Our target is the signal recognition particle 19 kDa protein from Methanobacteriaceae, and our binder is a helical miniprotein of 92 residues.

Here is the target: MNLIIWPTYLDSRKSRSEGRRVPLEYAVESPTASEILRAARKLQLEASMESDRAYPPSWWESSGRVVVEYNGKKSELLPKIARLVRSSRKR

And here is the starting design: GESSEERRARALRRLKKLYARYMVRVMDKIDEGEIDSEEVRKFEEELDEAAKKGVASAFRVLLKFAKKNGIFSKSEMKEAEKEHDKLVKLLQ

Here is the predicted structure of the unmutated complex.
Amino acid sequence: MNLIIWPTYLDSRKSRSEGRRVPLEYAVESPTASEILRAARKLQLEASMESDRAYPPSWWESSGRVVVEYNGKKSELLPKIARLVRSSRKR
Amino acid sequence: GESSEERRARALRRLKKLYARYMVRVMDKIDEGEIDSEEVRKFEEELDEAAKKGVASAFRVLLKFAKKNGIFSKSEMKEAEKEHDKLVKLLQ
Repeated sequence: MNLIIWPTYLDSRKSRSEGRRVPLEYAVESPTASEILRAARKLQLEASMESDRAYPPSWWESSGRVVVEYNGKKSELLPKIARLVRSSRKR
Repeated sequence: GESSEERRARALRRLKKLYARYMVRVMDKIDEGEIDSEEVRKFEEELDEAAKKGVASAFRVLLKFAKKNGIFSKSEMKEAEKEHDKLVKLLQ
């Protein structure tokens, strides 16, 4: 099953009503589709990036998106992705 | 006081924020899979065209779709349409 992950889902600058889907504790400031792609691949998931796609609630912010093959719920995957993106920034 | 340019800029920011909140909810409803796929496809096409004209037009398309498919309560729809109309007038 292909799941779509928008950077907004993990973005600490966004409220839940603006599209954030993880708690602020896990969120990252201005995450990129590239960071999300790398995180998905670290989880051994087949993933691809669509850099010319824009999040419909805020299309003017052009963000790209990541498509991930995953046989579970998006709500279970997003915290794992968020933690990996956050970890990759702590160098 | 506030210039006309400053008022319109503030109104645009408010309109974008309001649109985003409603659009997120509409997308969540679409993801639930309860809306006819042909209706969703037509909405997406209309939204893409309206977005070229700006957020005011995109919001009108979103509200039309939400109303047709009963996505929001009757009172919530009335409030959304009222706020949309108010903000559009401030842009002029």

The binder sits against a target loop running from Y55 to W60. Along the binder's first helix, K16, Y19, A20, M23, V24 and M27 cover that loop's prolines and aromatic rings, while A51 in helix 2 and V55 and A58 in helix 3 gather around the target's W59. To one side, binder R21 and V24 meet the target's S17 to G19 stretch, and binder D28 forms a salt bridge with the target's own R21.

Every structure here is computed, and every verdict on binding is a prediction from a modeled interface, with nothing measured.

## Trial 1: Y19R

Honestly, the Y19R mutant looks like a big step backward in predicted binding. The binder's Y19 lies against the target's P57, W59 and W60, and with arginine there the model finds no reliable pose. Presumably a flexible, charged chain is a poor substitute for a flat ring among these nonpolar neighbors.

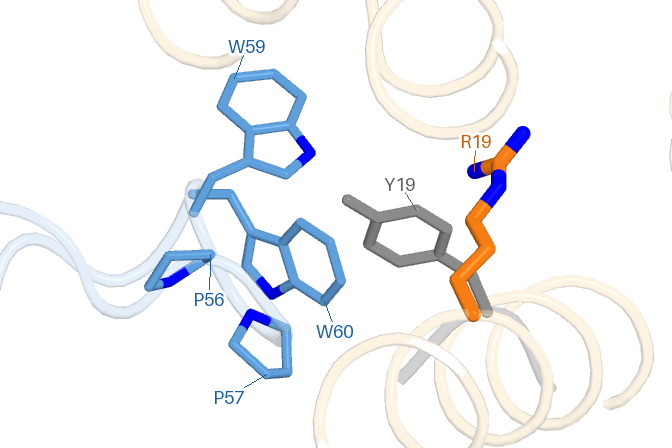
Y19R beside target P56, P57, W59 and W60, with the old side chain gray, the new one orange and the target's residues blue. Throughout, dashed lines are the polar contacts of just the one model drawn; a bond that most other predictions lack is treated as absent in the text.

## Trial 2: M23K

In silico, M23K should sharply lower affinity for the target. The binder's methionine covers target P56 and P57, and the lysine variant cannot be placed with confidence. Lysine has a similar reach, but the prolines offer its charge no partner, which may explain the loss.

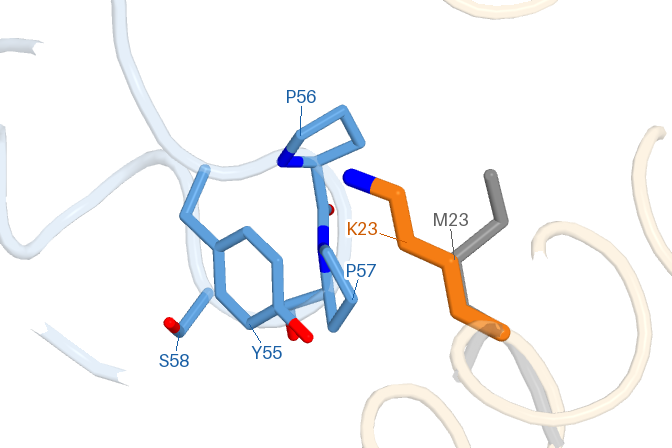
M23K, laid onto the earlier design's pose, near target Y55, P56, P57 and S58.

## Trial 3: R21Q/M23F/A58M

The complex formed with R21Q/M23F/A58M is likely much looser than with the running best. The original binder residues touch the target's S17, proline pair and W59, respectively, and the variant has no dependable pose. Two side chains grow, so crowding is plausible, but we cannot single out an edit.

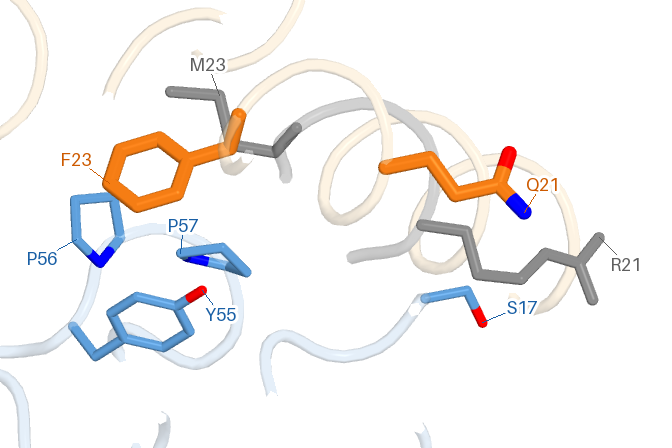
M23F and R21Q with target S17, Y55, P56 and P57.

## Trial 4: K17R/D31I/V55F

Where K17R/D31I/V55F is made, predicted affinity falls steeply. Binder K17 and D31 only graze target E18 and R21, whereas V55 rests on target W59. Phenylalanine may be too bulky there, though with three edits and no convincing pose, that is a guess.

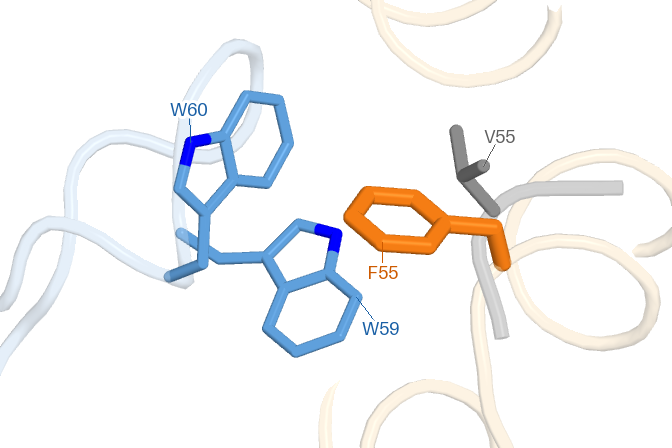
V55F next to target W59 and W60.

## Trial 5: V55L

The prediction for V55L is essentially no change in affinity. Binder residue 55 trades its contact with target W59 for one with W60, and one nonpolar contact seems about as good as the other. We keep the valine.

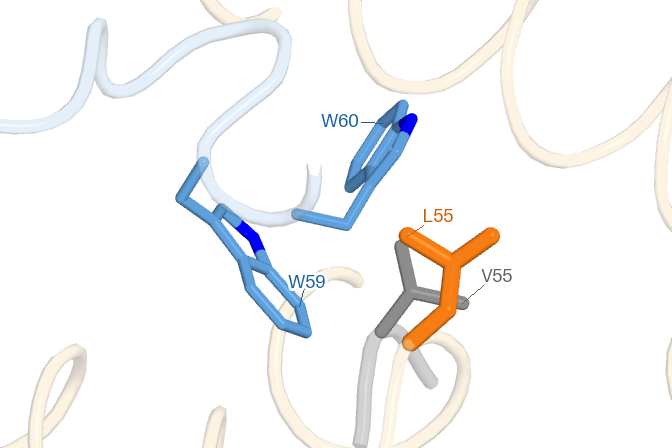
V55L with the target's W59 and W60.

## Trial 6: A20T

Honestly, the A20T mutant looks like an improvement in the model. The binder's alanine touches only target P57. Threonine keeps that contact, reaches target E18 and hydrogen-bonds to the P57 backbone. A small side chain with both a methyl and a hydroxyl seems well suited to this partly polar spot. A20T joins the running best.

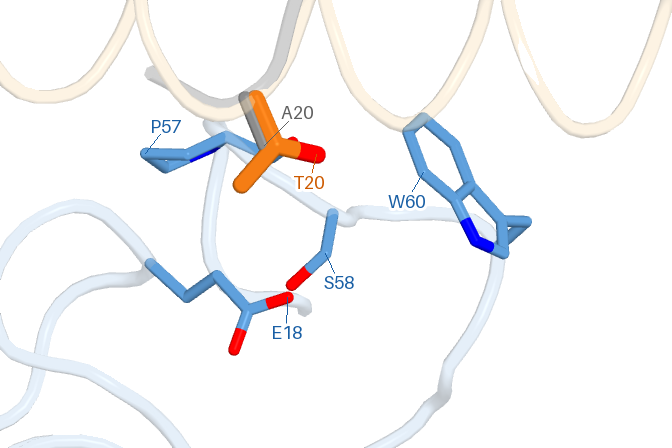
A20T among target E18, P57, S58 and W60.

## Trial 7: A51Q

In silico, A51Q should raise affinity for the target. Binder residue 51 leans on target W59 both before and after. Glutamine may cover more of the ring while leaving its amide in water, but no new partner appears to explain the gain. We carry A51Q forward.

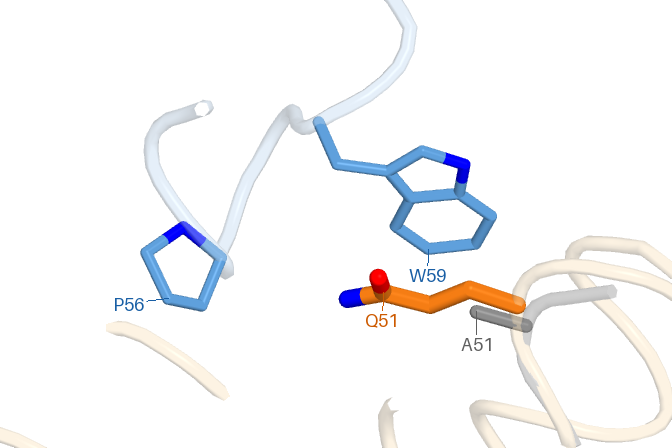
A51Q near target P56 and W59.

## Trial 8: K16T/M27L/Q51M

The complex bearing K16T/M27L/Q51M is likely far looser than with the running best. All three positions keep their target partners: W60 for T16, which adds W59, Y55 through P57 for L27, and W59 for M51. Elsewhere, binder Y19 loses target W60, T20 loses E18 and A58 loses W59. That suggests a subtly altered fit, which a new salt bridge from binder D31 to target K74 does not rescue.

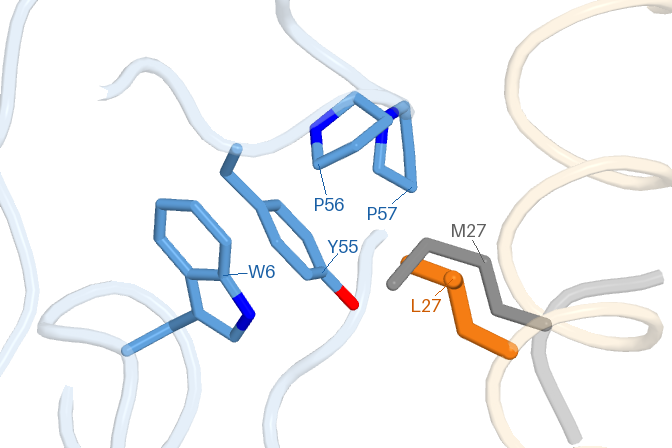
M27L with target W6, Y55, P56 and P57.

## Trial 9: K16I/Y19M/V55I

With K16I/Y19M/V55I, the binder's predicted affinity drops a long way. In the running best, binder Y19 hydrogen-bonds to the target's P56 backbone as well as nestling against P57, W59 and W60. None of the three new residues holds a steady contact, and binder T20 loses its hydrogen bond. Polar contacts appear from binder D31 and E44, but seemingly cannot replace the grip on the loop.

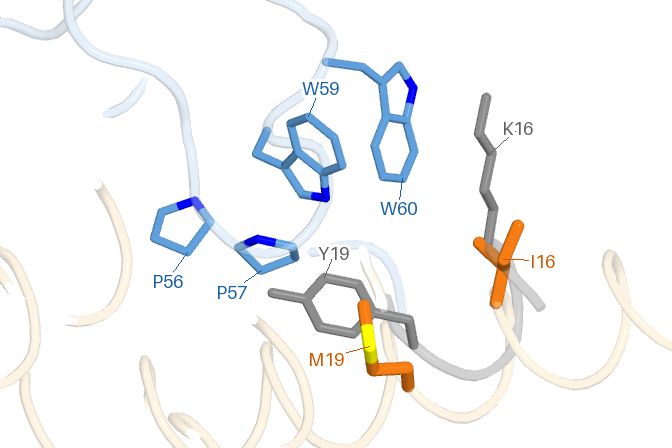
Y19M and K16I beside target P56, P57, W59 and W60.

## Trial 10: Y19L/V24A/L47F

For Y19L/V24A/L47F, the forecast is a large loss of affinity. The binder gives up its tyrosine, shortens the valine that touches target E18, G19 and P57, and enlarges a residue that just brushes P56. No trustworthy pose emerges. Losing the tyrosine could be enough, but the edits are not separated here.

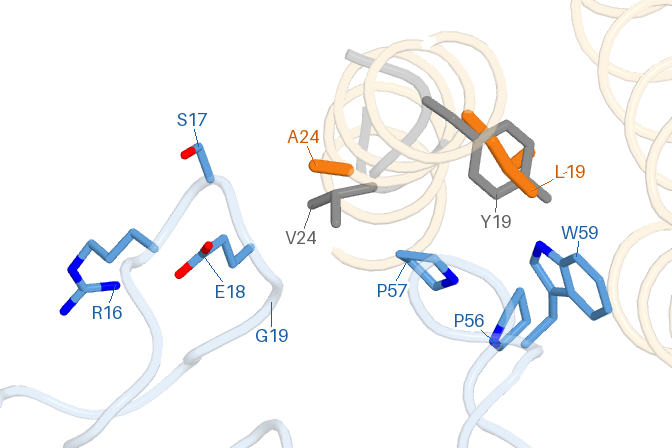
V24A and Y19L with target R16 to G19, P56, P57 and W59.

## Trial 11: K78R

Honestly, the K78R mutant looks like a wash for predicted binding. This position in the binder's fourth helix has no lasting target contact with either side chain, and the charge is conserved. The running best stays as it is.

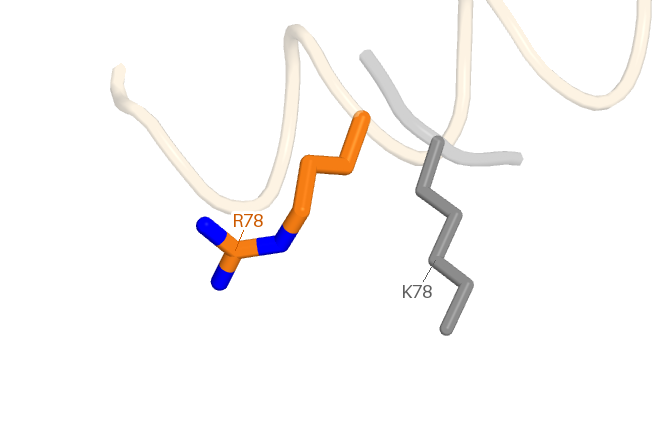
K78R, with no target residue close enough to be drawn.

## Trial 12: T20Q

In silico, T20Q should lower affinity for the target. Glutamine still touches target E18 and P57, but its hydrogen bond goes to the backbone of E18 instead of P57. Even with a new salt bridge from binder K17 to target E18, the variant falls behind. The compact threonine and its bond to the loop seem to be the better fit.

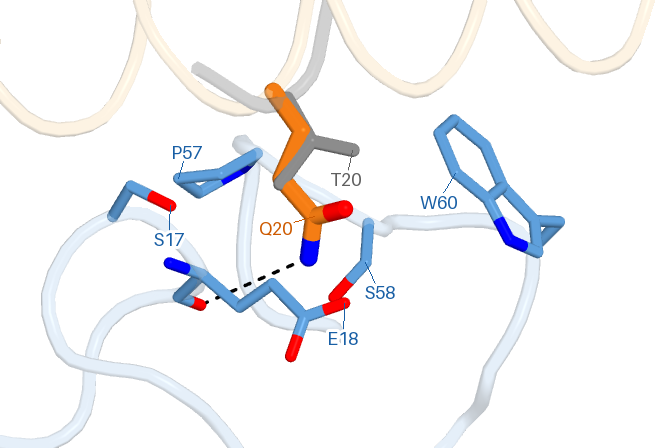
T20Q among target S17, E18, P57, S58 and W60.

## Trial 13: T20Q/R21K/A58G

The complex with T20Q/R21K/A58G is likely much looser than with the running best. Binder Q20 makes the same switch as before, K21 only skims target S17, and G58 lets go of target W59. Since T20Q alone costs less, the other two edits probably add to the damage, separately or together. Glycine may also unsettle helix 3.

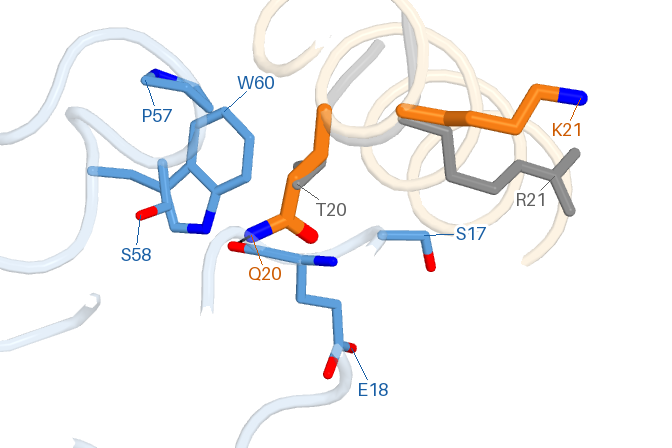
T20Q and R21K with target S17, E18, P57, S58 and W60.

## Trial 14: Y19N/D28W/V55D

Where Y19N/D28W/V55D is made, computed affinity drops heavily. Binder W28 lies against target R21 in place of the salt bridge, while N19 and D55 make no stable contact. Binder T20 and A58 also come away from target P57 and W59. Small polar residues probably serve those rings poorly, and new polar contacts from binder D31 and E44 do not make up the loss.

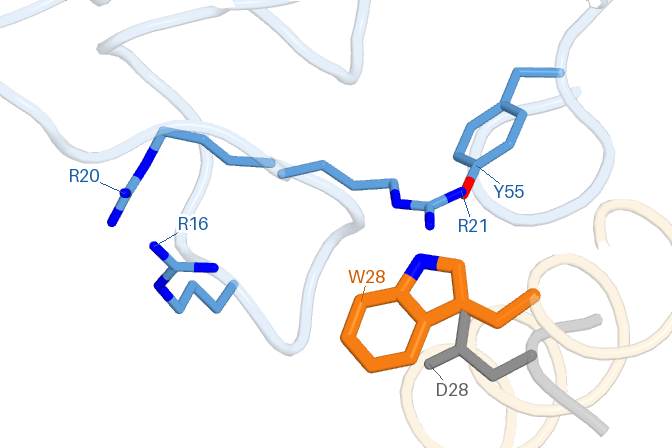
D28W near target R16, R20, R21 and Y55.

## Trial 15: R13E/L18A/D28E

The prediction for R13E/L18A/D28E is a gain in affinity. Binder positions 13 and 18 have no steady hold on the target before or after. E28 only brushes target R21, giving up the salt bridge, while binder D31 gains one with target K74. That new pair may help, as may a more negative binder facing basic target residues, but the contacts do not settle which edit matters. All three go into the running best.

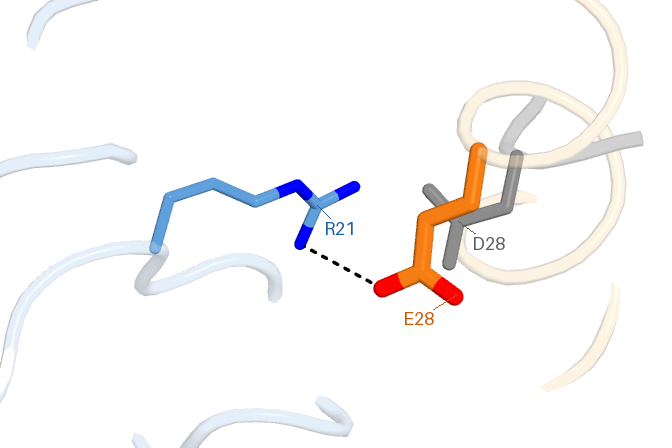
D28E beside the target's R21.

## Trial 16: T20S/V24E/Q51Y

Honestly, the T20S/V24E/Q51Y mutant looks like a major step backward in the model. Binder S20 keeps the hydrogen bond to target P57 but loses threonine's packing. E24 gives up target G19 and hydrogen-bonds to Y55, and Y51 stays on W59. Meanwhile, binder V55 and A58 lose their tryptophan contacts. Despite gains at target P56 and Y9, helix 3 seems to have lost its footing.

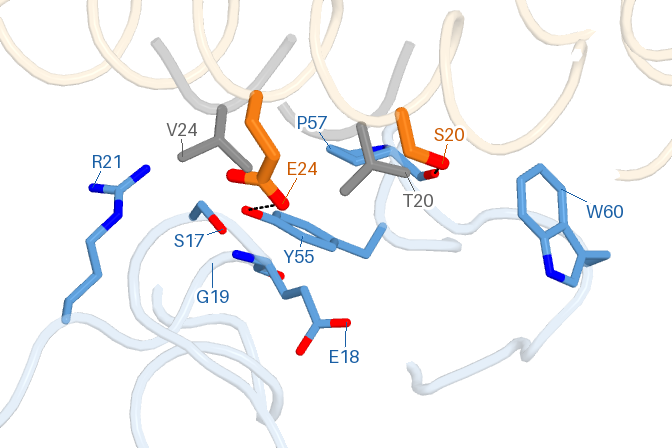
V24E and T20S with target S17, E18, G19, R21, Y55, P57 and W60.

## Trial 17: K16D/T20R/V24E

In silico, K16D/T20R/V24E should greatly lower affinity for the target. Binder D16 scarcely reaches target W60, and R20 turns to W60, abandoning E18 and P57. Binder Y19 and V55 both lose W60, with new contacts at target P56, W6 and Y9 failing to compensate. E24 again bonds to target Y55. Its charge may sit badly near target E18, but V24E is never tested alone.

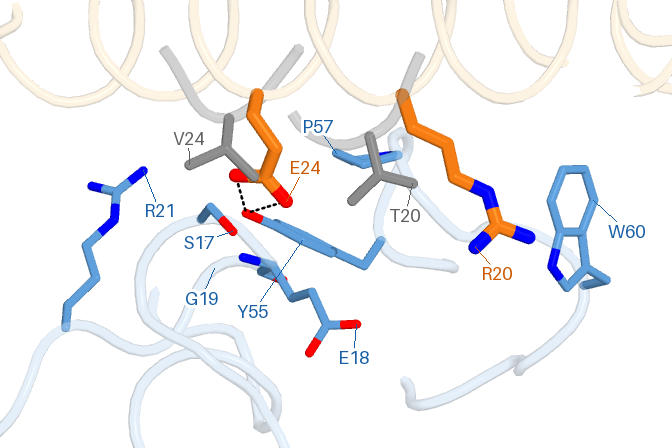
V24E and T20R with target S17, E18, G19, R21, Y55, P57 and W60.

## Trial 18: D31N

The complex bearing D31N is likely looser than with the running best. Asparagine keeps roughly the shape of the binder's aspartate but removes its charge, and the salt bridge to target K74 disappears. This single edit is good evidence that the charge pair contributes in the model.

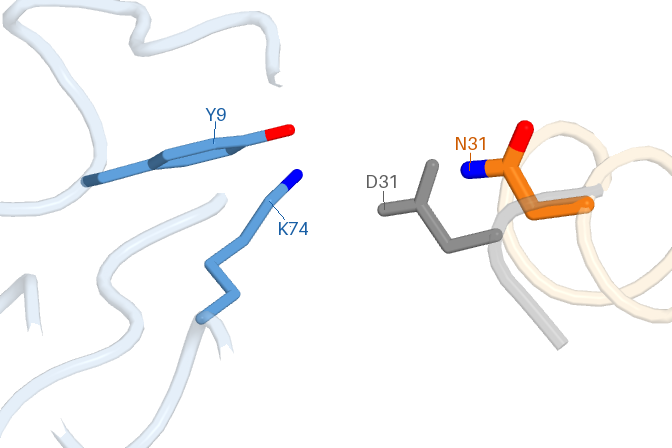
D31N near target Y9 and K74.

## Trial 19: Y19T

With Y19T, predicted affinity falls sharply. Threonine keeps a hydroxyl but holds none of the tyrosine's target contacts. Binder M27 also loses target Y55, V55 loses W60 and A58 loses W59, though binder D31, L47 and D48 pick up contacts. The tyrosine's ring and reach seem to steady its neighbors' packing too.

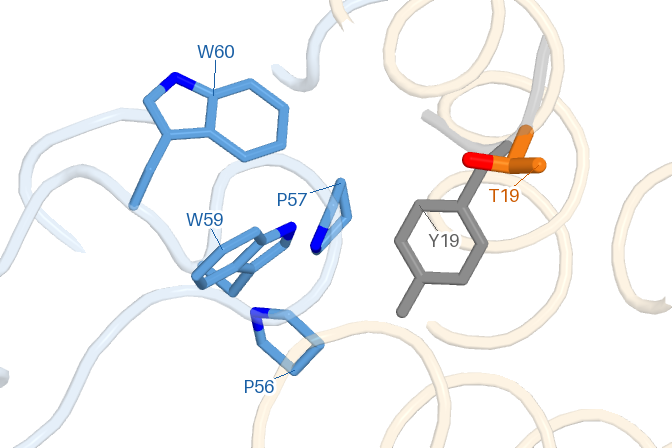
Y19T beside target P56, P57, W59 and W60.

## What this target wants

The overall best design comes from trial 15 and carries R13E/L18A/A20T/D28E/A51Q. It has a confidently modeled interface and is predicted to bind far better than the start.

Here is its sequence: GESSEERRARALERLKKAYTRYMVRVMEKIDEGEIDSEEVRKFEEELDEAQKKGVASAFRVLLKFAKKNGIFSKSEMKEAEKEHDKLVKLLQ

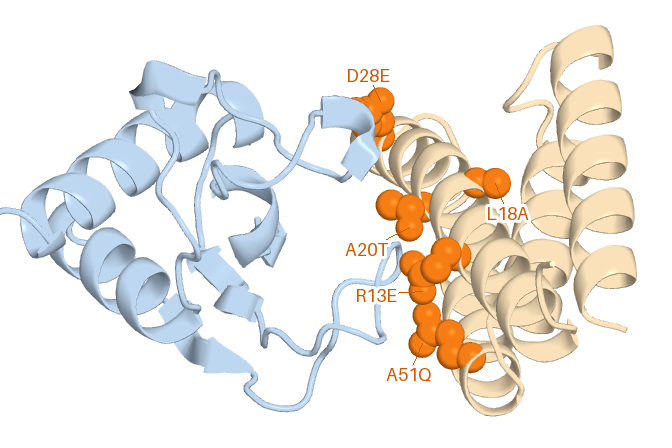
The whole final complex, with the target pale blue, the binder pale orange and the side chains that differ from the start as orange spheres.

Above all, the predictions favor a close fit around the target's P56, P57, W59 and W60. On the binder, that means tyrosine at 19, since every variant replacing it does much worse, and threonine at 20, small enough to pack while bonding to the P57 backbone. Nonpolar M23, V24 and M27 cover the prolines and their neighbors. Around the tryptophans, the predictions favor glutamine over alanine at 51 and accept valine or leucine at 55. Binder K16, R21 and A58 also make contacts worth keeping, though they, like V24 and M27, are only changed alongside other residues.

At the edge, the predictions favor a negative charge at binder 31 facing target K74, while the salt bridge from position 28 appears dispensable. They disfavor positive charges at 19 or 23, a longer side chain at 20, and giving up packing on the central loop in exchange for polar contacts around the rim.